The starting design was a 94-residue minibinder that laid its strands and loops across a loop-rich face of its target, a histidine phosphatase family protein from Aliidiomarina. All structures and binding changes described here were computed by modelling the interface, and none was measured.

Target: MAKKRTTVSLIRHGQASFGQKNYDQLSPLGMQQLEHVGAHLAQREEQIDVILRGNLARHEQSVDALLRGYGSSAGSSPDVVEVPEWNEFDHRAVMHAYAQDHAELRAWLANPKPIDTGSRAETQQVMQIFREAVVRWQSGQHDADYAESWPQFLARVDQAWQTTQESIAMHQNVLVLTSGGPISLSVMASLQLPAESLISLNKRLVNGGFTRFLVASEQSSRELLSLNEQQHFGGKFQHLLTYI

Starting design: SLSKEERIAKVKEFAERAKASIKKEFGDDFVDNGEYVAQFDYYSEMKFTDKKGNRYRVPLFVDFEEGMLMMERKNLDADPHDLDNQLIYPFFLF

Backbone model:
């Protein structure tokens, strides 16, 4: 059998709440974003052979919205395969583990901030603290503090790719609805980027953006074709462009 | 734990406080466009304009399980890639 190459397109879910539990849902804008992505694919006549997704509610809702925009019907829709290994890492767990060693940070996080003091400076401070929390998670010195350590997250995304590669043996065009963490990690592995790159990549990934890989069905190697395609949110559609 | 109705009321409270904070920041430049675009027991969104005609959206997300709130204010008529202009992320534990 001739060797086969598949285009695997990782798509970041639409704008959503941060919940990992009962409040994990797309915003109304998030639904619009993914309907627009579906319409964009249909207009370009891009074939969809199969859709893989994580099992978070925002992943499921993103696929549903994408298919509405694509114009698929139940009788002509591509198969949708749930792959929980494509789920995001737990941002809150990473923050809480970091905060346990920082009494002032625990107090700061526990003290409700008045919305009228939610300044740009405080926002930047929270983002810096999150960056420090991620560095702690990645360090390897605190793995026992996490239900999912950094190496376990790496292994989980590797498994997501192995499962995806099993699906591509019969397909040319595969979509994967996932989150910024797995997308960033996939780019980092392809380009041999250091762990520090996770936050820099993740903060720029657009909701409904595409990151595409060329994958050989008989090899584990992947070639990055494009990163964070977002032109479908250009011009009159730039009101749909969000990073969260 | 809070009921759905109590969560909706709390989201409305947070949205009104966000509106008050924005009015204070913008002063006479604030032009109220009316009601919130969508309100659920986890989400609200306000839209407003300034006197120069810039359009803003202010989505607000609430995670009642963790007691956290996230909010963004985005100027729809500014550079969409300026993260400092599009992202304001005050986190609260409540």
């Amino acid at each position: 059998m001739a060797k086969k190459r598949t285009t695997v397109s990782l798509i970041r879910h639409g704008q959503a709440s941060f919940g990992q539990k009962n409040y994990d849902q797309l915003s109304p804008l998030g639904m619009q974003q993914l309907e627009h992505v579906g319409a964009h694919l249909a207009q370009r006549e891009e074939q969809i052979d199969v859709i893989l997704r994580g099992n978070l509610a925002r992943h499921e809702q993103s696929v549903d919205a994408l298919l509405r925009g694509y114009g698929s019907s139940a009788g002509s829709s591509p198969d949708v395969v749930e792959v929980p290994e494509w789920n995001e890492f737990d941002h809150r767990a990473v923050m809480h583990a970091y905060a346990q060693d920082h009494a002032e940070l625990r107090a700061w996080l526990a003290n409700p901030k008045p919305i009228d003091t939610g300044s740009r400076a405080e926002t930047q401070q929270v983002m810096q603290i999150f960056r420090e929390a991620v560095v702690r998670w990645q360090s390897g010195q605190h793995d026992a503090d996490y239900a999912e350590s950094w190496p376990q997250f790496l292994a989980r995304v590797d498994q997501a790719w192995q499962t995806t590669q099993e699906s591509i043996a019969m397909h040319q065009n595969v979509l994967v609805l996932t989150s910024g963490g797995p997308i960033s990690l996939s780019v980092m592995a392809s380009l041999q980027l250091p762990a520090e790159s996770l936050i820099s990549l993740n903060k720029r990934l657009v909701n409904g953006g595409f990151t595409r890989f060329l994958v050989a069905s008989e090899q584990s190697s992947r070639e990055l074709l494009s990163l964070n395609e977002q032109q479908h949110f250009g011009g009159k559609f730039q009101h749909l462009l969000t990073y969260i | 734990s809070l009921s759905k109705e109590e969560r909706i009321a709390k989201v409305k409270e947070f949205a009104e406080r966000a509106k008050a904070s924005i009015k204070k920041e913008f002063g006479d430049d604030f032009v109220d466009n009316g009601e919130y675009v969508a309100q659920f027991d986890y989400y609200s969104e306000m839209k407003f304009t300034d006197k120069k005609g810039n359009r803003y959206r202010v989505p607000l997300f609430v995670d009642f399980e963790e007691g956290m709130l996230m909010m963004e204010r985005k100027n729809l008529d500014a550079d969409p890639h300026d993260l400092d202009n599009q992202l304001i992320y005050p986190f609260f534990l409540f």

The binder's F61 covered the target's Q15, A16 and S17, with binder Y42 and Y43 nearby against target Q25, S27 and P28. Binder D63 and E66 formed salt bridges with target R92. The binder's first helix leaned on target I115 and D116, while its H81 hydrogen-bonded to Y243 near the target's C terminus. Each variant was built from the incumbent, the best design so far.

## Variant 1: S21G

S21G left predicted affinity essentially unchanged. Serine in the binder's first helix had rested against target D116, which glycine hardly reached, while binder L69 gained contact with target I115. The serine side chain appeared dispensable, and the starting design remained the incumbent.

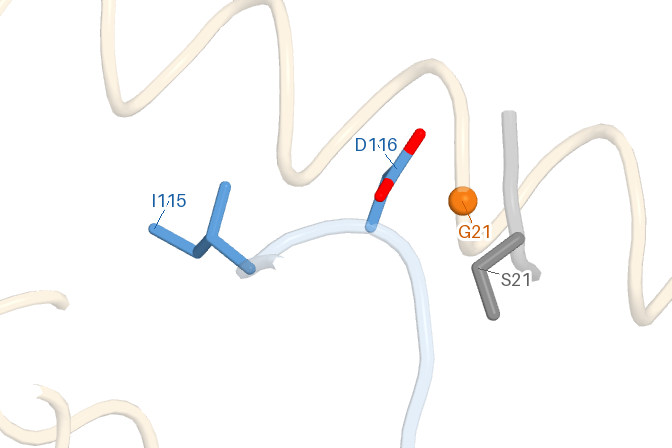
S21G beside target I115 and D116, with the old side chain in gray, the new in orange and target residues in blue. The close-ups each come from a single predicted structure, whose polar contacts are dashed; the text goes by what most predictions agree on, which may be fewer bonds.

## Variant 2: Y42Q

With Y42Q, the prediction was again about level. The binder's loop tyrosine had lain against target Q25 and hydrogen-bonded to it, whereas glutamine only grazed the area. Binder F40 moved into contact with that same target residue, perhaps compensating. The substitution was not kept.

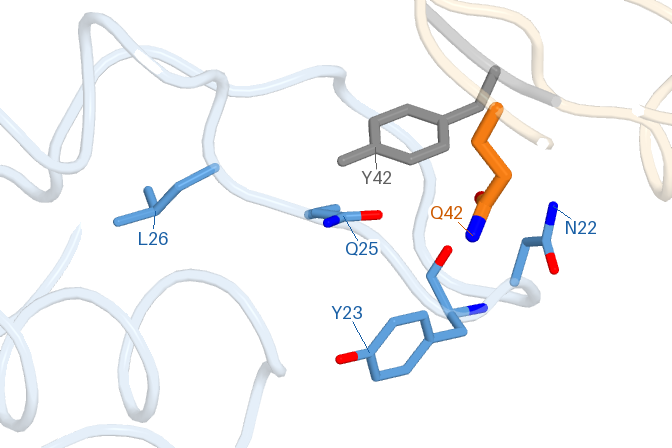
Y42Q near target N22, Y23, Q25 and L26.

## Variant 3: E66D and K74Y

Predicted affinity increased with E66D and K74Y. The shorter acid in the binder's loop preserved the salt bridge to target R92. On the fourth strand, lysine had hydrogen-bonded to the backbone of target L241; tyrosine instead bonded to target Q15 and lay against T242. A ring with a polar tip plausibly suited both neighbors, although neither substitution was tested alone. Both entered the incumbent.

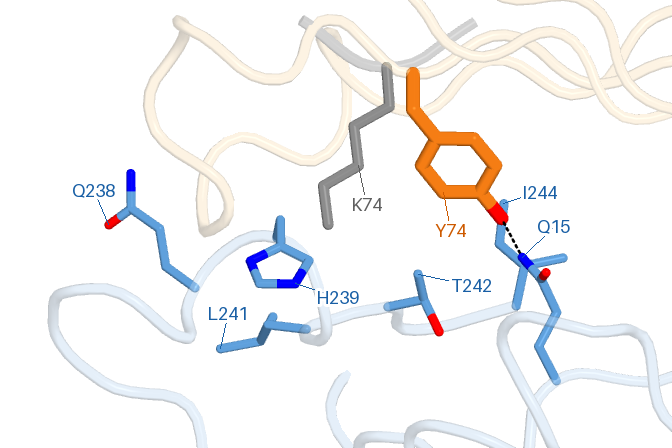
K74Y among target Q15, Q238, H239, L241, T242 and I244.

## Variant 4: S21V

S21V came out ahead in the prediction and was carried forward. Valine gave up the hydrogen bond that serine made, in the incumbent, to the backbone of target I115, but still touched D116. Binder F92 and L93 gained contacts with target G118 and P112, so the benefit may have come from a better seating of this whole target loop.

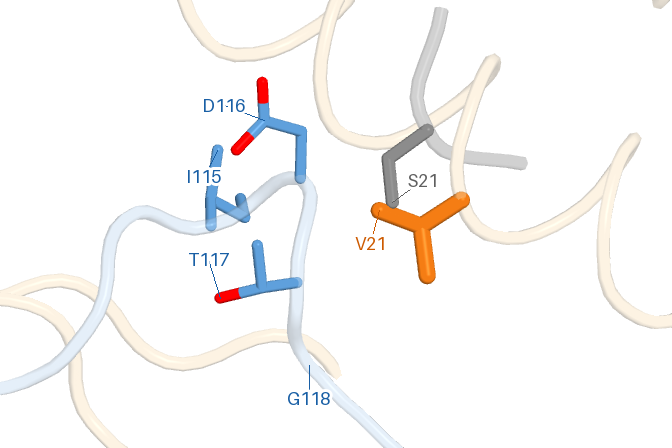
S21V beside target I115, D116, T117 and G118.

## Variant 5: P59Q

P59Q made no appreciable difference to predicted affinity and was set aside. Proline on the binder's third strand had no consistent partner, whereas glutamine's amide hydrogen-bonded to target Q15. However, binder F64 left target Y23, and binder Q86 lost its bond to the backbone of target L241. Gains and losses may have cancelled.

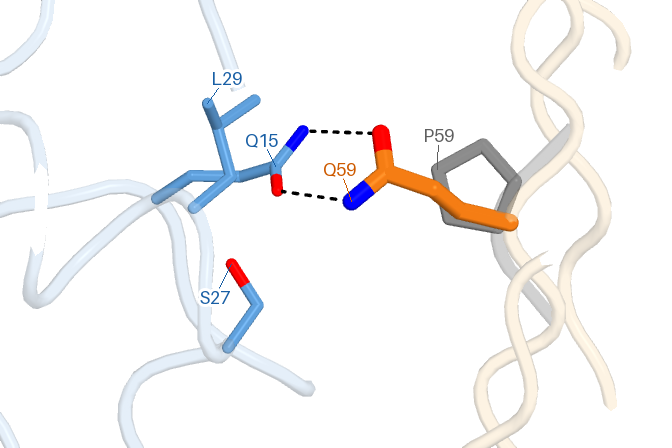
P59Q near target Q15, S27 and L29.

## Variant 6: P59E, L76V and F92I

Combining P59E, L76V and F92I gave a far poorer predicted binder. Binder E59 hydrogen-bonded to target Q15, and position 76 remained peripheral. The binder's F92 ring had covered target P114, I115 and G118, but isoleucine met W108 instead. Losing that broad nonpolar contact was a plausible cause, though not an isolated one.

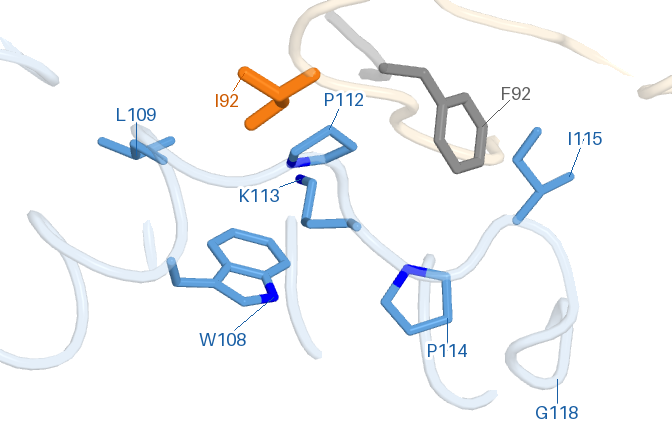
F92I with target W108, L109 and the loop around P114 and I115.

## Variant 7: E25Y, F61L and I88L

Predicted affinity fell sharply with E25Y, F61L and I88L. The model could not place this variant reliably, so its contacts were unknown. Binder E25 had been marginal, but F61 had spanned target Q15 to S17 and S27, and I88 had touched target I244. Leucine may have been a poor match for either shape, despite being similarly hydrophobic.

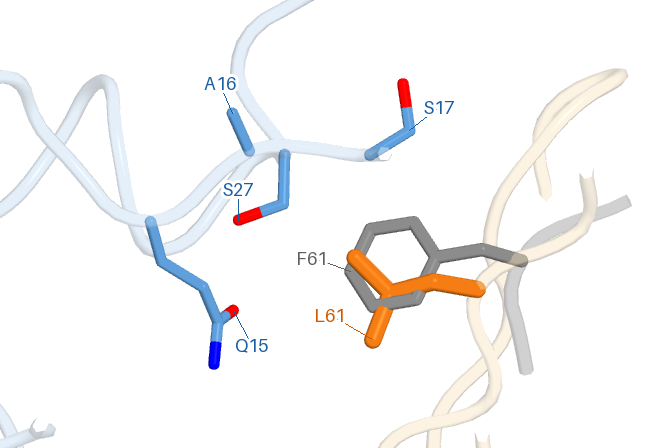
F61L against target Q15, A16, S17 and S27.

## Variant 8: Y42P, E65Y and F92Y

The variant carrying Y42P, E65Y and F92Y came out far behind in the prediction, with no dependable binding arrangement. Binder Y42 had engaged target Q25, and binder E65 target Y23. Proline could have distorted its loop, or the added hydroxyl at binder position 92 could have suited the nonpolar P114 and I115 of the target badly.

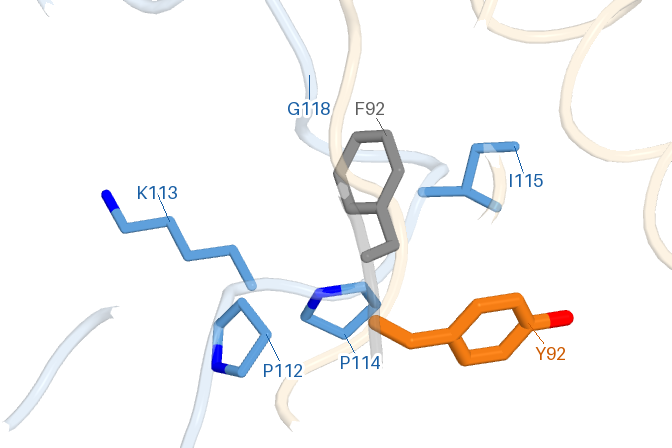
F92Y near target P112 to I115 and G118, with the variant overlaid on the earlier design's pose.

## Variant 9: R7M, M68E and P90I

R7M, M68E and P90I together caused a large decrease in predicted affinity and left the binder's placement uncertain. Binder R7 had scarcely reached the target, M68 had lain against target R92, and P90 against target W108 and E122. Glutamate near arginine might seem attractive, but it would have added a third acid beside binder D63 and D66. The responsible substitution could not be identified.

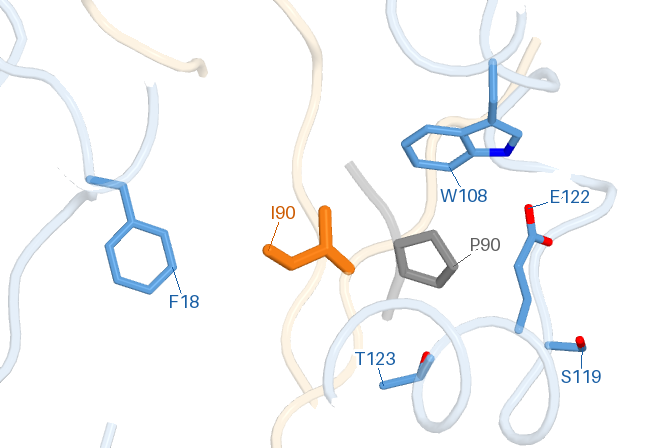
P90I near target F18, W108, S119, E122 and T123, superimposed on the earlier design's pose.

## Variant 10: F40N, L87P and L93F

F40N, L87P and L93F produced a poorer predicted binder. Proline at binder position 87 still touched target R120, but N40 and F93 lost their predecessors' contacts with target P28 and P112. Proline rings offer nonpolar surface, which asparagine covers poorly and a bulky phenylalanine may have been unable to approach.

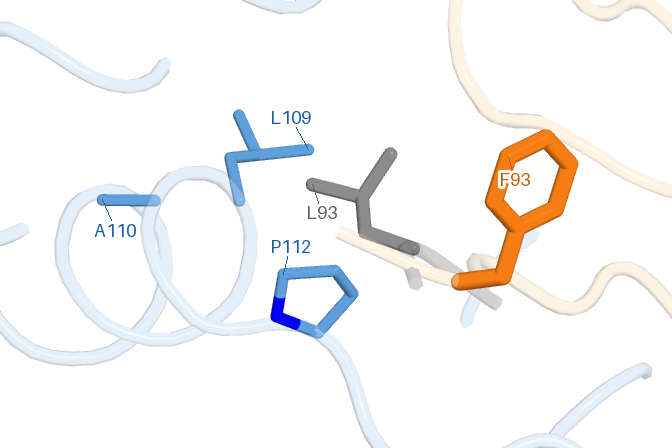
L93F near target L109, A110 and P112.

## Variant 11: V21F and Q86L

Predicted affinity decreased with V21F and Q86L. The larger helix residue met target G118 and S119 instead of D116. On the binder's fifth strand, leucine touched target I244 but could not reproduce glutamine's hydrogen bonds to the backbone of target L241 and Y243. Either the added bulk or the lost bonds could have been costly.

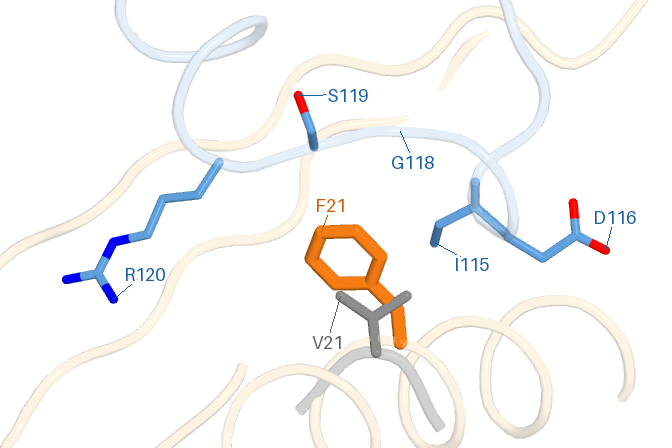
V21F beside target I115, D116, G118, S119 and R120.

## Variant 12: D84Y, Q86W and P90Y

D84Y, Q86W and P90Y put the variant far behind in the prediction, without a trustworthy pose. Binder D84 had only skimmed target R120, Q86 had bonded to the target's C-terminal backbone, and P90 had fitted against target W108 and E122. Three large aromatics may have overcrowded this stretch.

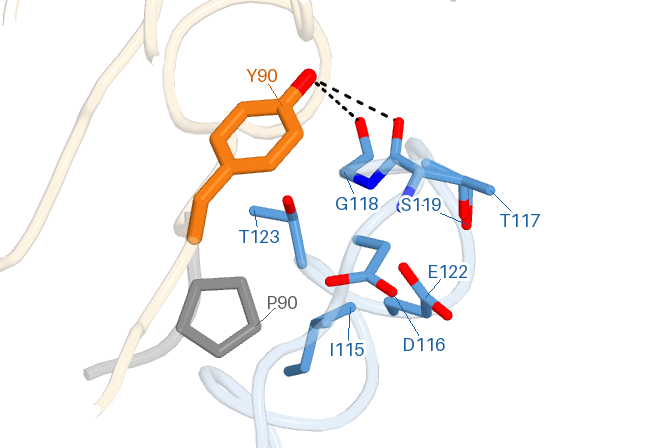
P90Y near target I115 to S119, E122 and T123.

## Variant 13: E25G and F64I

With E25G and F64I, predicted affinity dropped steeply. Binder position 25 stayed marginal, while isoleucine largely lost the ring-to-ring contact of F64 with target Y23. Binder R17 also left target I115, perhaps because glycine loosened the helix. Since the Y23 contact had vanished harmlessly in variant 5, its loss alone seemed an insufficient explanation.

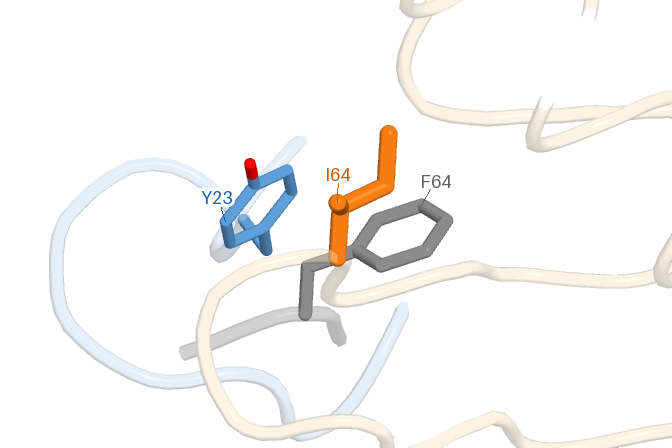
F64I beside target Y23.

## Variant 14: E72V, I88R and L93V

E72V, I88R and L93V left the prediction roughly where it was, and the incumbent stood. Binder positions 72 and 88 both still touched target I244, and R88 retained the hydrogen bond from its backbone to target T123, an interaction needing no particular side chain. The shorter V93 only brushed target P112.

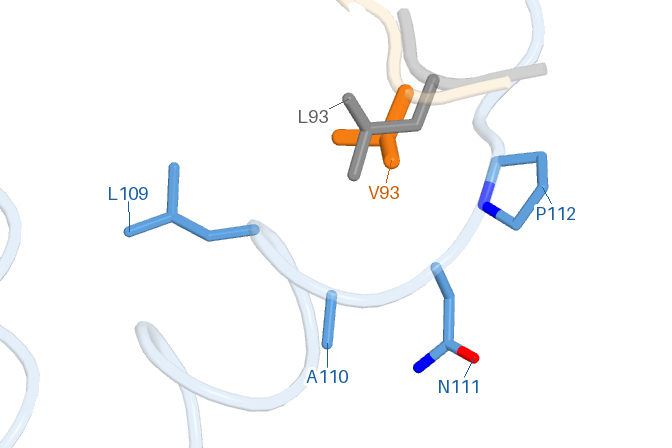
L93V near target L109, A110, N111 and P112.

## Variant 15: V21G, F40M and P59Q

V21G, F40M and P59Q yielded a better predicted binder, which became the incumbent. Glycine withdrew from target D116, flexible methionine preserved the nonpolar contact with target P28, and glutamine again hydrogen-bonded to target Q15. Binder F14 and M68 gained contacts with target I115 and F18. Glycine at 21 and glutamine at 59 had each been neutral earlier, so the gain could have reflected methionine or the combination.

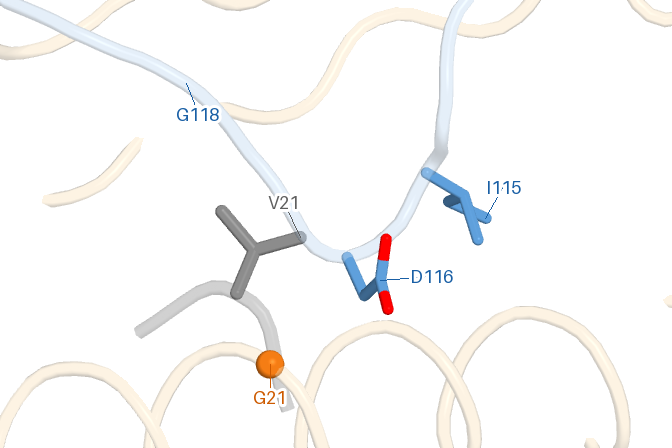
V21G beside target I115, D116 and G118.

## The resulting design

The best design overall carried S21G, F40M, P59Q, E66D and K74Y. It was a far better predicted binder than the start, with a confidently modelled interface.

Final design: SLSKEERIAKVKEFAERAKAGIKKEFGDDFVDNGEYVAQMDYYSEMKFTDKKGNRYRVQLFVDFEDGMLMMERYNLDADPHDLDNQLIYPFFLF

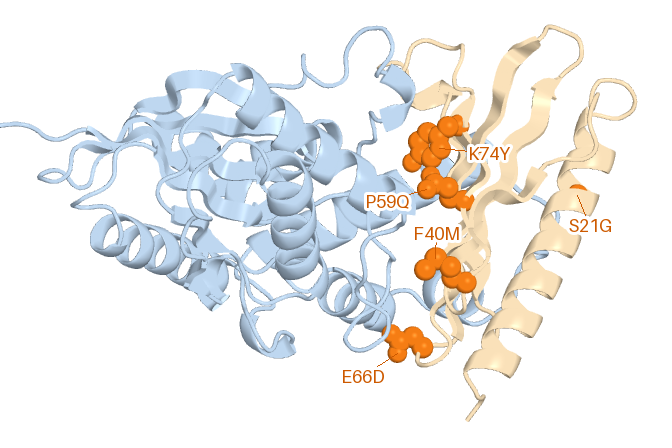
The final complex, with the target in pale blue, the binder in pale orange and side chains that differ from the start as orange spheres.

The predictions favored a binder that covered the target's loops with fitted nonpolar groups and satisfied nearby polar atoms. Target R92 was met by acids at binder positions 63 and 66. The target's Q15 region accommodated phenylalanine at 61 and glutamine at 59, and target P28 a hydrophobic residue at 40. The target's C-terminal stretch was held by binder Y74, H81 and L83, while binder F14, F91 and F92 lined the region from target L109 to I115. Small residues, glycine or valine, suited binder position 21.

The predictions disfavored variants that replaced binder F61, F64, M68, P90 or F92, removed the polar side chain at 86, or put a bulky ring at 21. Each of these changes came with other substitutions, so they mark places for caution rather than individually established requirements.